# Reshaping a minibinder against a carboxymuconolactone decarboxylase family protein

The starting design is a 74-residue helical minibinder that lays its second and third helices against the target, a carboxymuconolactone decarboxylase family protein from Pseudomonadota.

Target sequence: MARLTVHTVETAPEAAKPRVEAALKNNGFIPNLIGVLANAPEALAFYQEVGKLNAANSLTPGEVEVIQIIAARTNECGFCVAGHTKLATLKKLLSEQSIKASRALAAGEFDDAKLGALAAFTQAVMAKKGAVSDAELKAFFDAGYNQQQAVEVVMGVALATLCNYVNNVAQTDINPELQAFA

Starting binder sequence: GEELEKVLEALEELLDAGDDEDIIFKAANDIAKYAYYYGKDGEYADEITEIFYLFLDWYVKGDEEAKEKLEEFL

Modelled complex:
């Protein structure tokens, strides 16, 4: 059972209600993460607005999800692993092998070498708190990524970490709609 | 039973959705939820679980035989 209130549209603070309702419409159910974030209306707003900015990245939607799954797995957030696995699967953003490699933190097991390089860089960023080696950054660029995208990886990690940490603090239960992707 | 009827209603919505992703996702959510609640045990657990995985085979992997099998539940 979650350690923080998981709101519905009806129970949410007035300032959060429109964003909880939008999440219901957009997802077809209220992800429990949204219900928890609604305890702090500005945190929910931050999550949704940064999510829009993250979706507007120069990275592909699949690349965005590689980062999200790796961050969730690294931060041990089962909710976020399930949620982003479902998104990648149902929106056909990643192959089954790329999803498997992301979930396993196995940068060498991607069926796309460029995605493997993205995964390796993301893991290095998280392991070293951003202080990656010159060789790690060079490998990322050699794979065909650029300086804008190096910053966009960090942006994706920041967004994921908000979600991962809120879920870990709250011990957020995984929604029934997400369990098959856990 | 009542459990299977809910799953079959969601399946019918899914098969009627065409290319409407919003309807597809809503029906998929319902089927995944019912597979979680009813797919572990109970009279129709195997059928409900099979419907969920046939949906994934059809929709995600493009397996048209899976679609035909889904239609047989209706």

On binder helix 2, Asn29 hydrogen-bonds to target Lys86 and the backbone of target Asn27. The binder's Lys33, Tyr36 and Tyr37 gather around target Pro176, while its Glu21 and Phe25 meet target Lys91. On helix 3, Phe52 rests against target Ala180 and Phe181. Further along, Phe55, Tyr59 and Val60 cover target Thr89, Leu90 and Lys92, and binder Lys61 pairs with target Glu96.

All the complexes here are models, and the binding outcomes are predicted from them rather than measured. Each new design is built on and compared with the best so far, the working design.

## p.Phe25Met + p.Asp41Glu

With p.Phe25Met + p.Asp41Glu, the predicted interaction is reinforced. Binder Phe25 lies against target Leu90 and Lys91, whereas methionine keeps only Leu90. Position 41, in a binder loop, makes no lasting contact as either acid. A flexible side chain may settle here more easily than a ring, but neither substitution is tested alone. Both are carried forward.

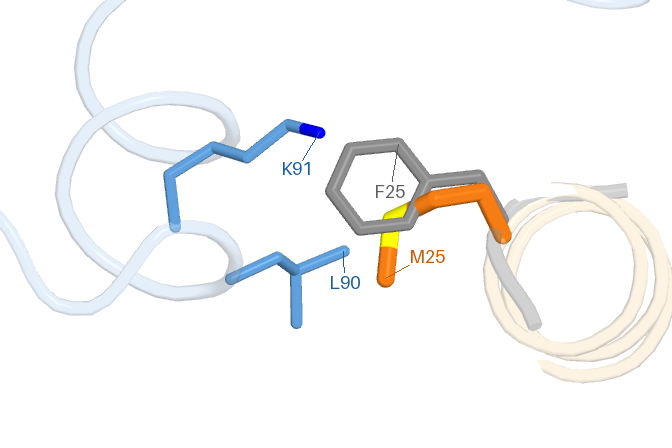
The p.Phe25Met substitution, with the old side chain in gray, the new one in orange, and target Leu90 and Lys91 in blue. The close-ups each come from a single predicted structure, whose polar contacts are dashed; the text goes by what most predictions agree on, which may be fewer bonds.

## p.Phe73Tyr

In the p.Phe73Tyr design, the modelled interaction is essentially preserved. Neither ring engages the target from this position on binder helix 4, so the added hydroxyl presumably has nothing to offer the interface. The working design keeps phenylalanine.

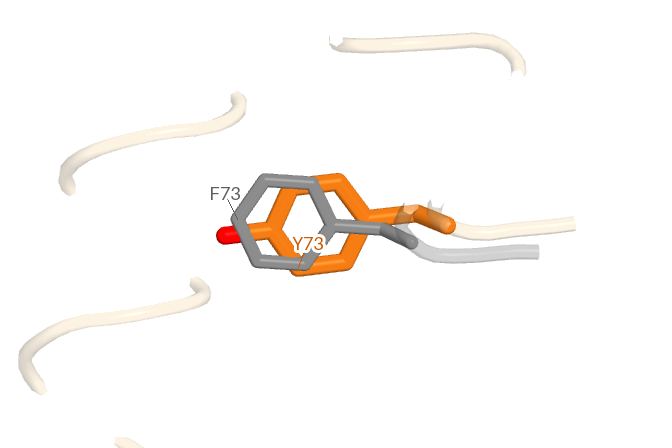
The p.Phe73Tyr substitution, with no target residue near enough to draw.

## p.Phe52Ser

With p.Phe52Ser, predicted binding deteriorates sharply. The phenylalanine on binder helix 3 covers target Ala180 and Phe181, and serine holds on to neither. A new contact between binder Ala32 and target Glu177 is evidently no compensation. The likely cost is a hydrophobic patch left uncovered by a small polar residue, and Phe52 stays.

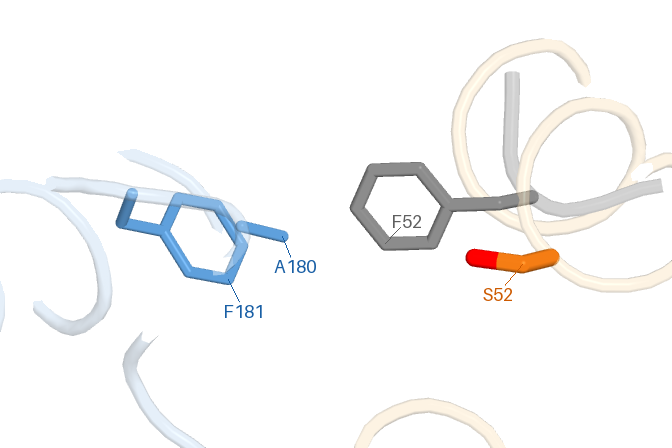
The p.Phe52Ser substitution beside target Ala180 and Phe181.

## p.Asn29Glu + p.Ala32Phe

For the binder carrying p.Asn29Glu + p.Ala32Phe, computed affinity decreases. Glu29 trades the asparagine's hydrogen bonds for a salt bridge to target Lys86, but brings negative charge close to target Glu177. Binder Ala32 only grazes the surface, whereas phenylalanine reaches target Thr89, Leu90, Ala180 and Phe181.

Other contacts rearrange, and among those lost are binder Glu21 with target Lys91 and binder Phe52 with target Ala180. Repulsion, crowding or both could be responsible. Neither substitution is kept.

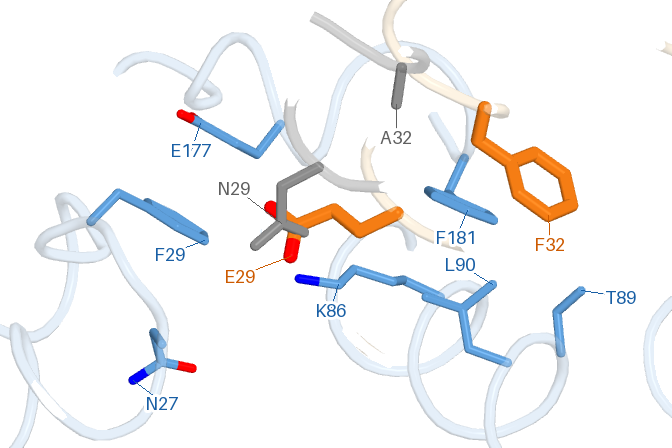
The p.Asn29Glu + p.Ala32Phe pair among target Asn27, Phe29, Lys86, Thr89, Leu90, Glu177 and Phe181.

## p.Lys33Glu

There is reason to expect that p.Lys33Glu makes binding much weaker. Binder Lys33 lies along target Pro176 and Glu177. Glutamate keeps the proline contact but sets its carboxylate near that of Glu177, so charge repulsion is the natural reading. Lysine stays.

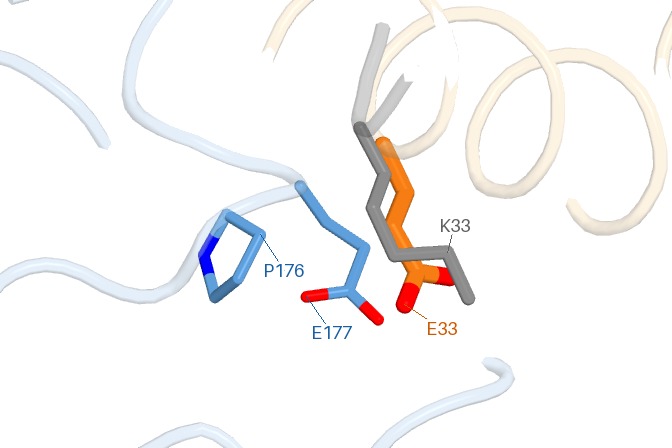
The p.Lys33Glu substitution beside target Pro176 and Glu177.

## p.Ala32Arg

The substitution p.Ala32Arg is a large predicted loss for binding. The binder's alanine sits just within reach of target Pro176, Glu177 and Phe181. With arginine, the binder cannot be placed reliably, so there are no new contacts to interpret. A long, charged side chain probably does not fit this space, and the design is set aside.

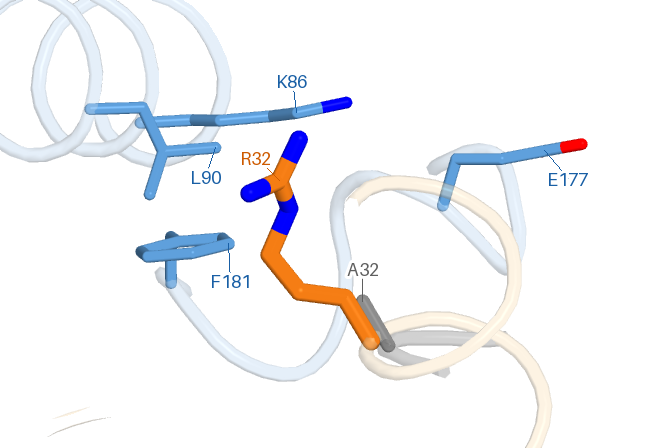
The p.Ala32Arg variant laid onto the earlier design's pose, with target Lys86, Leu90, Glu177 and Phe181.

## p.Asn29His + p.Tyr36His

With p.Asn29His + p.Tyr36His, the predicted interaction is severely undermined. In the working design, Asn29 bridges target Asn27 and Lys86, and binder Tyr36 leans on target Pro176 and Gln179. The double histidine design gives no trustworthy binding geometry. An imidazole may be unable to reproduce the amide's hydrogen bonds, but the damage cannot be assigned to either position. Both substitutions are dropped.

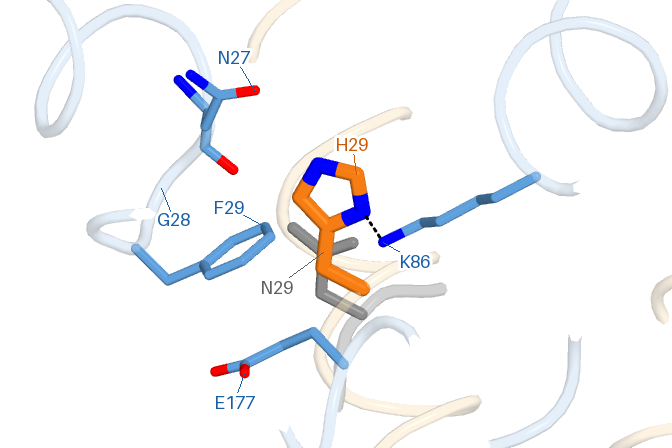
The p.Asn29His substitution with target Asn27, Gly28, Phe29, Lys86 and Glu177.

## p.Tyr36His + p.Tyr59Asp

In the p.Tyr36His + p.Tyr59Asp design, the modelled interaction is greatly weakened. Binder His36 still meets target Pro176 and Gln179. Binder Asp59 keeps its main-chain hydrogen bond to target Lys92 but loses the tyrosine's packing against that residue. The binder's Glu21 and Met25 also let go of target Lys91 and Leu90, respectively. The contacts cast more suspicion on position 59, without clearing His36, and both tyrosines stay.

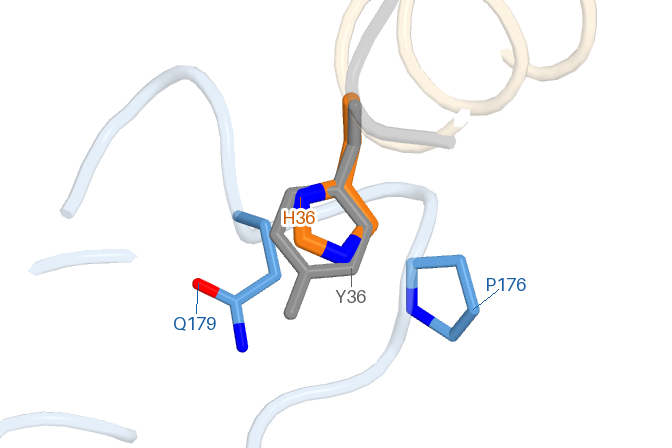
The p.Tyr36His substitution beside target Pro176 and Gln179.

## p.Tyr37Leu

With p.Tyr37Leu, predicted binding improves over the working design. The tyrosine on binder helix 2 touches target Pro176, while leucine makes no persistent contact, so the contacts do not explain the gain. Leucine's greater preference for a helical conformation is one possibility. Leu37 joins the working design.

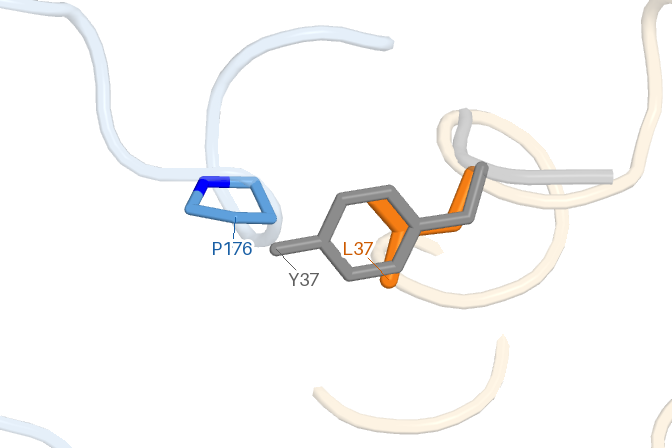
The p.Tyr37Leu substitution near target Pro176.

## p.Lys33Arg + p.Leu56Ile

For the binder carrying p.Lys33Arg + p.Leu56Ile, computed affinity falls. Arg33 remains against target Pro176 and Glu177 and adds a salt bridge to the latter. Binder Leu56 only brushes target Thr89 and Leu90, while isoleucine packs against target Phe181. Binder Leu37 also reaches target Pro176.

The interface looks richer, which leaves the loss unexplained. A β-branched isoleucine may sit less comfortably in helix 3, or arginine may be harder to accommodate. Neither is kept.

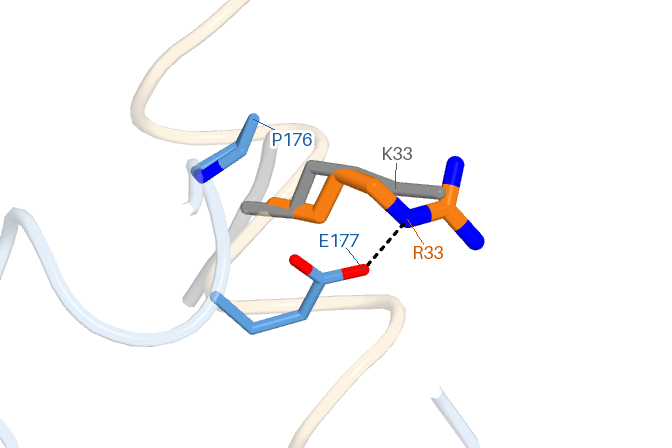
The p.Lys33Arg substitution beside target Pro176 and Glu177.

## p.Ala32Ser + p.Trp58Tyr

The pair p.Ala32Ser + p.Trp58Tyr is expected to make binding stronger. Like alanine, binder Ser32 skims target Pro176, Glu177, Ala180 and Phe181, and neither aromatic residue at position 58 on helix 3 holds a contact.

The differences appear elsewhere: binder Met25 moves from target Leu90 to target Asn26 and Asn27, and binder Leu56 settles against target Phe181. This suggests a subtle reseating, which either substitution could cause. Both enter the working design.

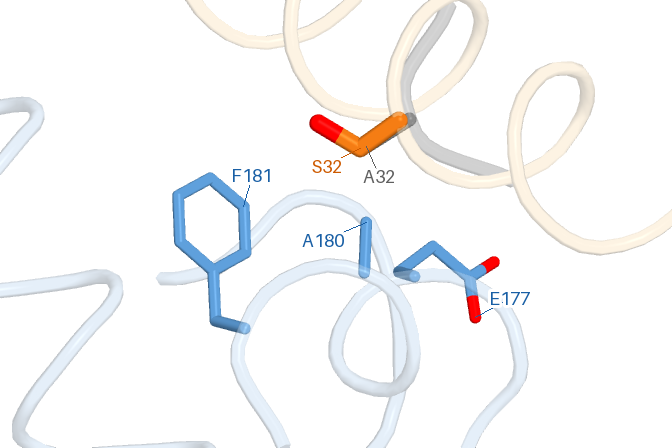
The p.Ala32Ser substitution with target Glu177, Ala180 and Phe181.

## p.Asp46Pro + p.Glu47Asp

The combination p.Asp46Pro + p.Glu47Asp is roughly neutral for predicted binding. Both positions lie on binder helix 3, without stable target contacts before or after. Proline often disturbs a helix, yet no clear penalty shows here. The working design is unchanged.

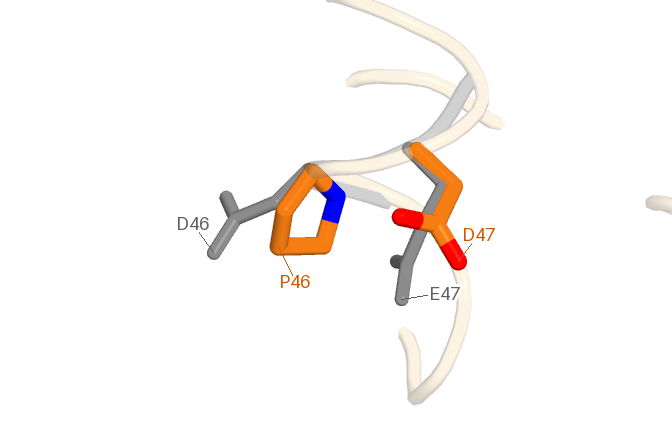
The p.Asp46Pro + p.Glu47Asp pair, with no target residue near enough to draw.

## p.Asn29Leu

Due to p.Asn29Leu, the modelled interaction is badly undermined. Leucine fits against target Phe29 and Lys86, but its side chain cannot hydrogen-bond to Lys86 or the target's Asn27 backbone. Nearby contacts shift too: binder Met25 returns to target Leu90, and binder Lys33 gains a salt bridge to target Glu177. Since leucine is broadly similar to asparagine in shape, the amide's polar bonds are probably what matters. Asn29 stays.

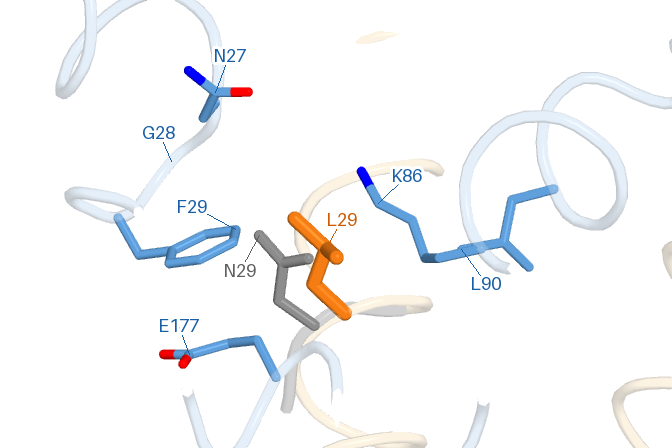
The p.Asn29Leu substitution among target Asn27, Gly28, Phe29, Lys86, Leu90 and Glu177.

## p.Tyr59His

In the p.Tyr59His design, the predicted interaction is weakened. Histidine retains the packing against target Leu90 and Lys92 and the main-chain bond to Lys92, and even adds a hydrogen bond to the Leu90 backbone. Meanwhile, binder Met25 leaves target Asn26 and Asn27 for Leu90 and Lys91. The contacts offer no clear cause, though a smaller, more polar ring may cover this surface less well. Tyrosine is retained.

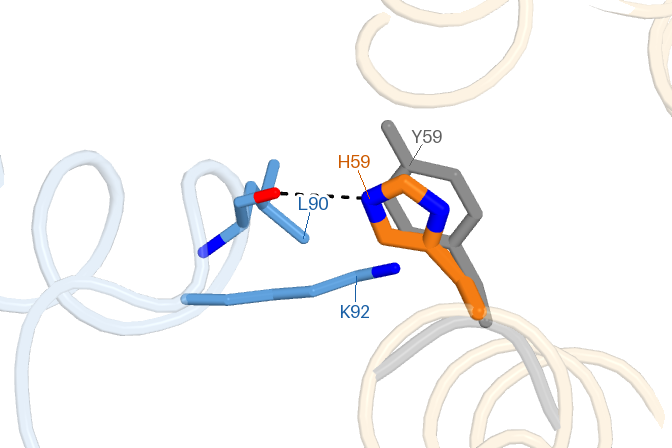
The p.Tyr59His substitution beside target Leu90 and Lys92.

## p.Met25Glu + p.Tyr59Met

With p.Met25Glu + p.Tyr59Met, computed binding deteriorates steeply. Binder Glu25 forms a salt bridge with target Lys91 in place of methionine's contacts with target Asn26 and Asn27. Binder Met59 keeps the main-chain bond to target Lys92 but no longer packs against it or Leu90. Elsewhere, binder Lys33 pairs with target Glu177, and binder Phe52 loses target Phe181. Lost packing seems to outweigh the new ion pairs, though the two substitutions cannot be separated. Neither is adopted.

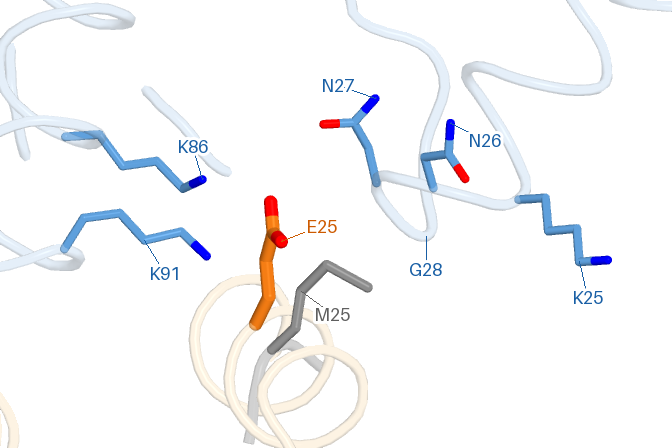
The p.Met25Glu substitution with target Lys25, Asn26, Asn27, Gly28, Lys86 and Lys91.

## The resulting design

The best design overall carries p.Phe25Met + p.Ala32Ser + p.Tyr37Leu + p.Asp41Glu + p.Trp58Tyr. It is predicted to bind far better than the starting design, and its interface is modelled with confidence.

Final binder sequence: GEELEKVLEALEELLDAGDDEDIIMKAANDISKYAYLYGKEGEYADEITEIFYLFLDYYVKGDEEAKEKLEEFL

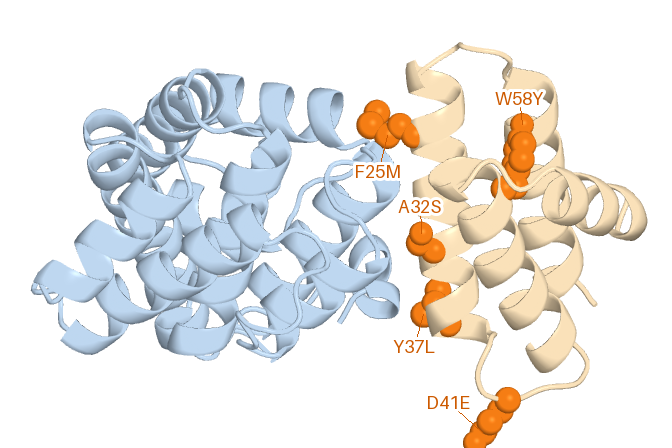
The whole final complex, with the target in pale blue, the binder in pale orange, and side chains that differ from the start as orange spheres.

## What this target wants from a binder

On binder helix 2, the predictions favor asparagine at 29, to hydrogen-bond with target Asn27 and Lys86, and lysine at 33, beside target Glu177. They prefer leucine to tyrosine at 37. A flexible methionine at 25, a small residue at 32 and tyrosine at 36 also belong to the favored surface, although the evidence for these comes mostly from paired substitutions.

On helix 3, they favor large aromatic side chains: Phe52 over target Ala180 and Phe181, and Tyr59 against target Leu90 and Lys92. The binder's Phe55, Leu56 and Val60 complete the hydrophobic face, and its Lys61 pairs with target Glu96, though none of these is varied alone.

The models argue against acids near target Glu177, bulk at binder position 32, loss of the amide at 29, and smaller or more polar replacements at 52 and 59. An extra salt bridge or hydrogen bond is not enough to justify a substitution, since several designs gain one and are still predicted to bind less well.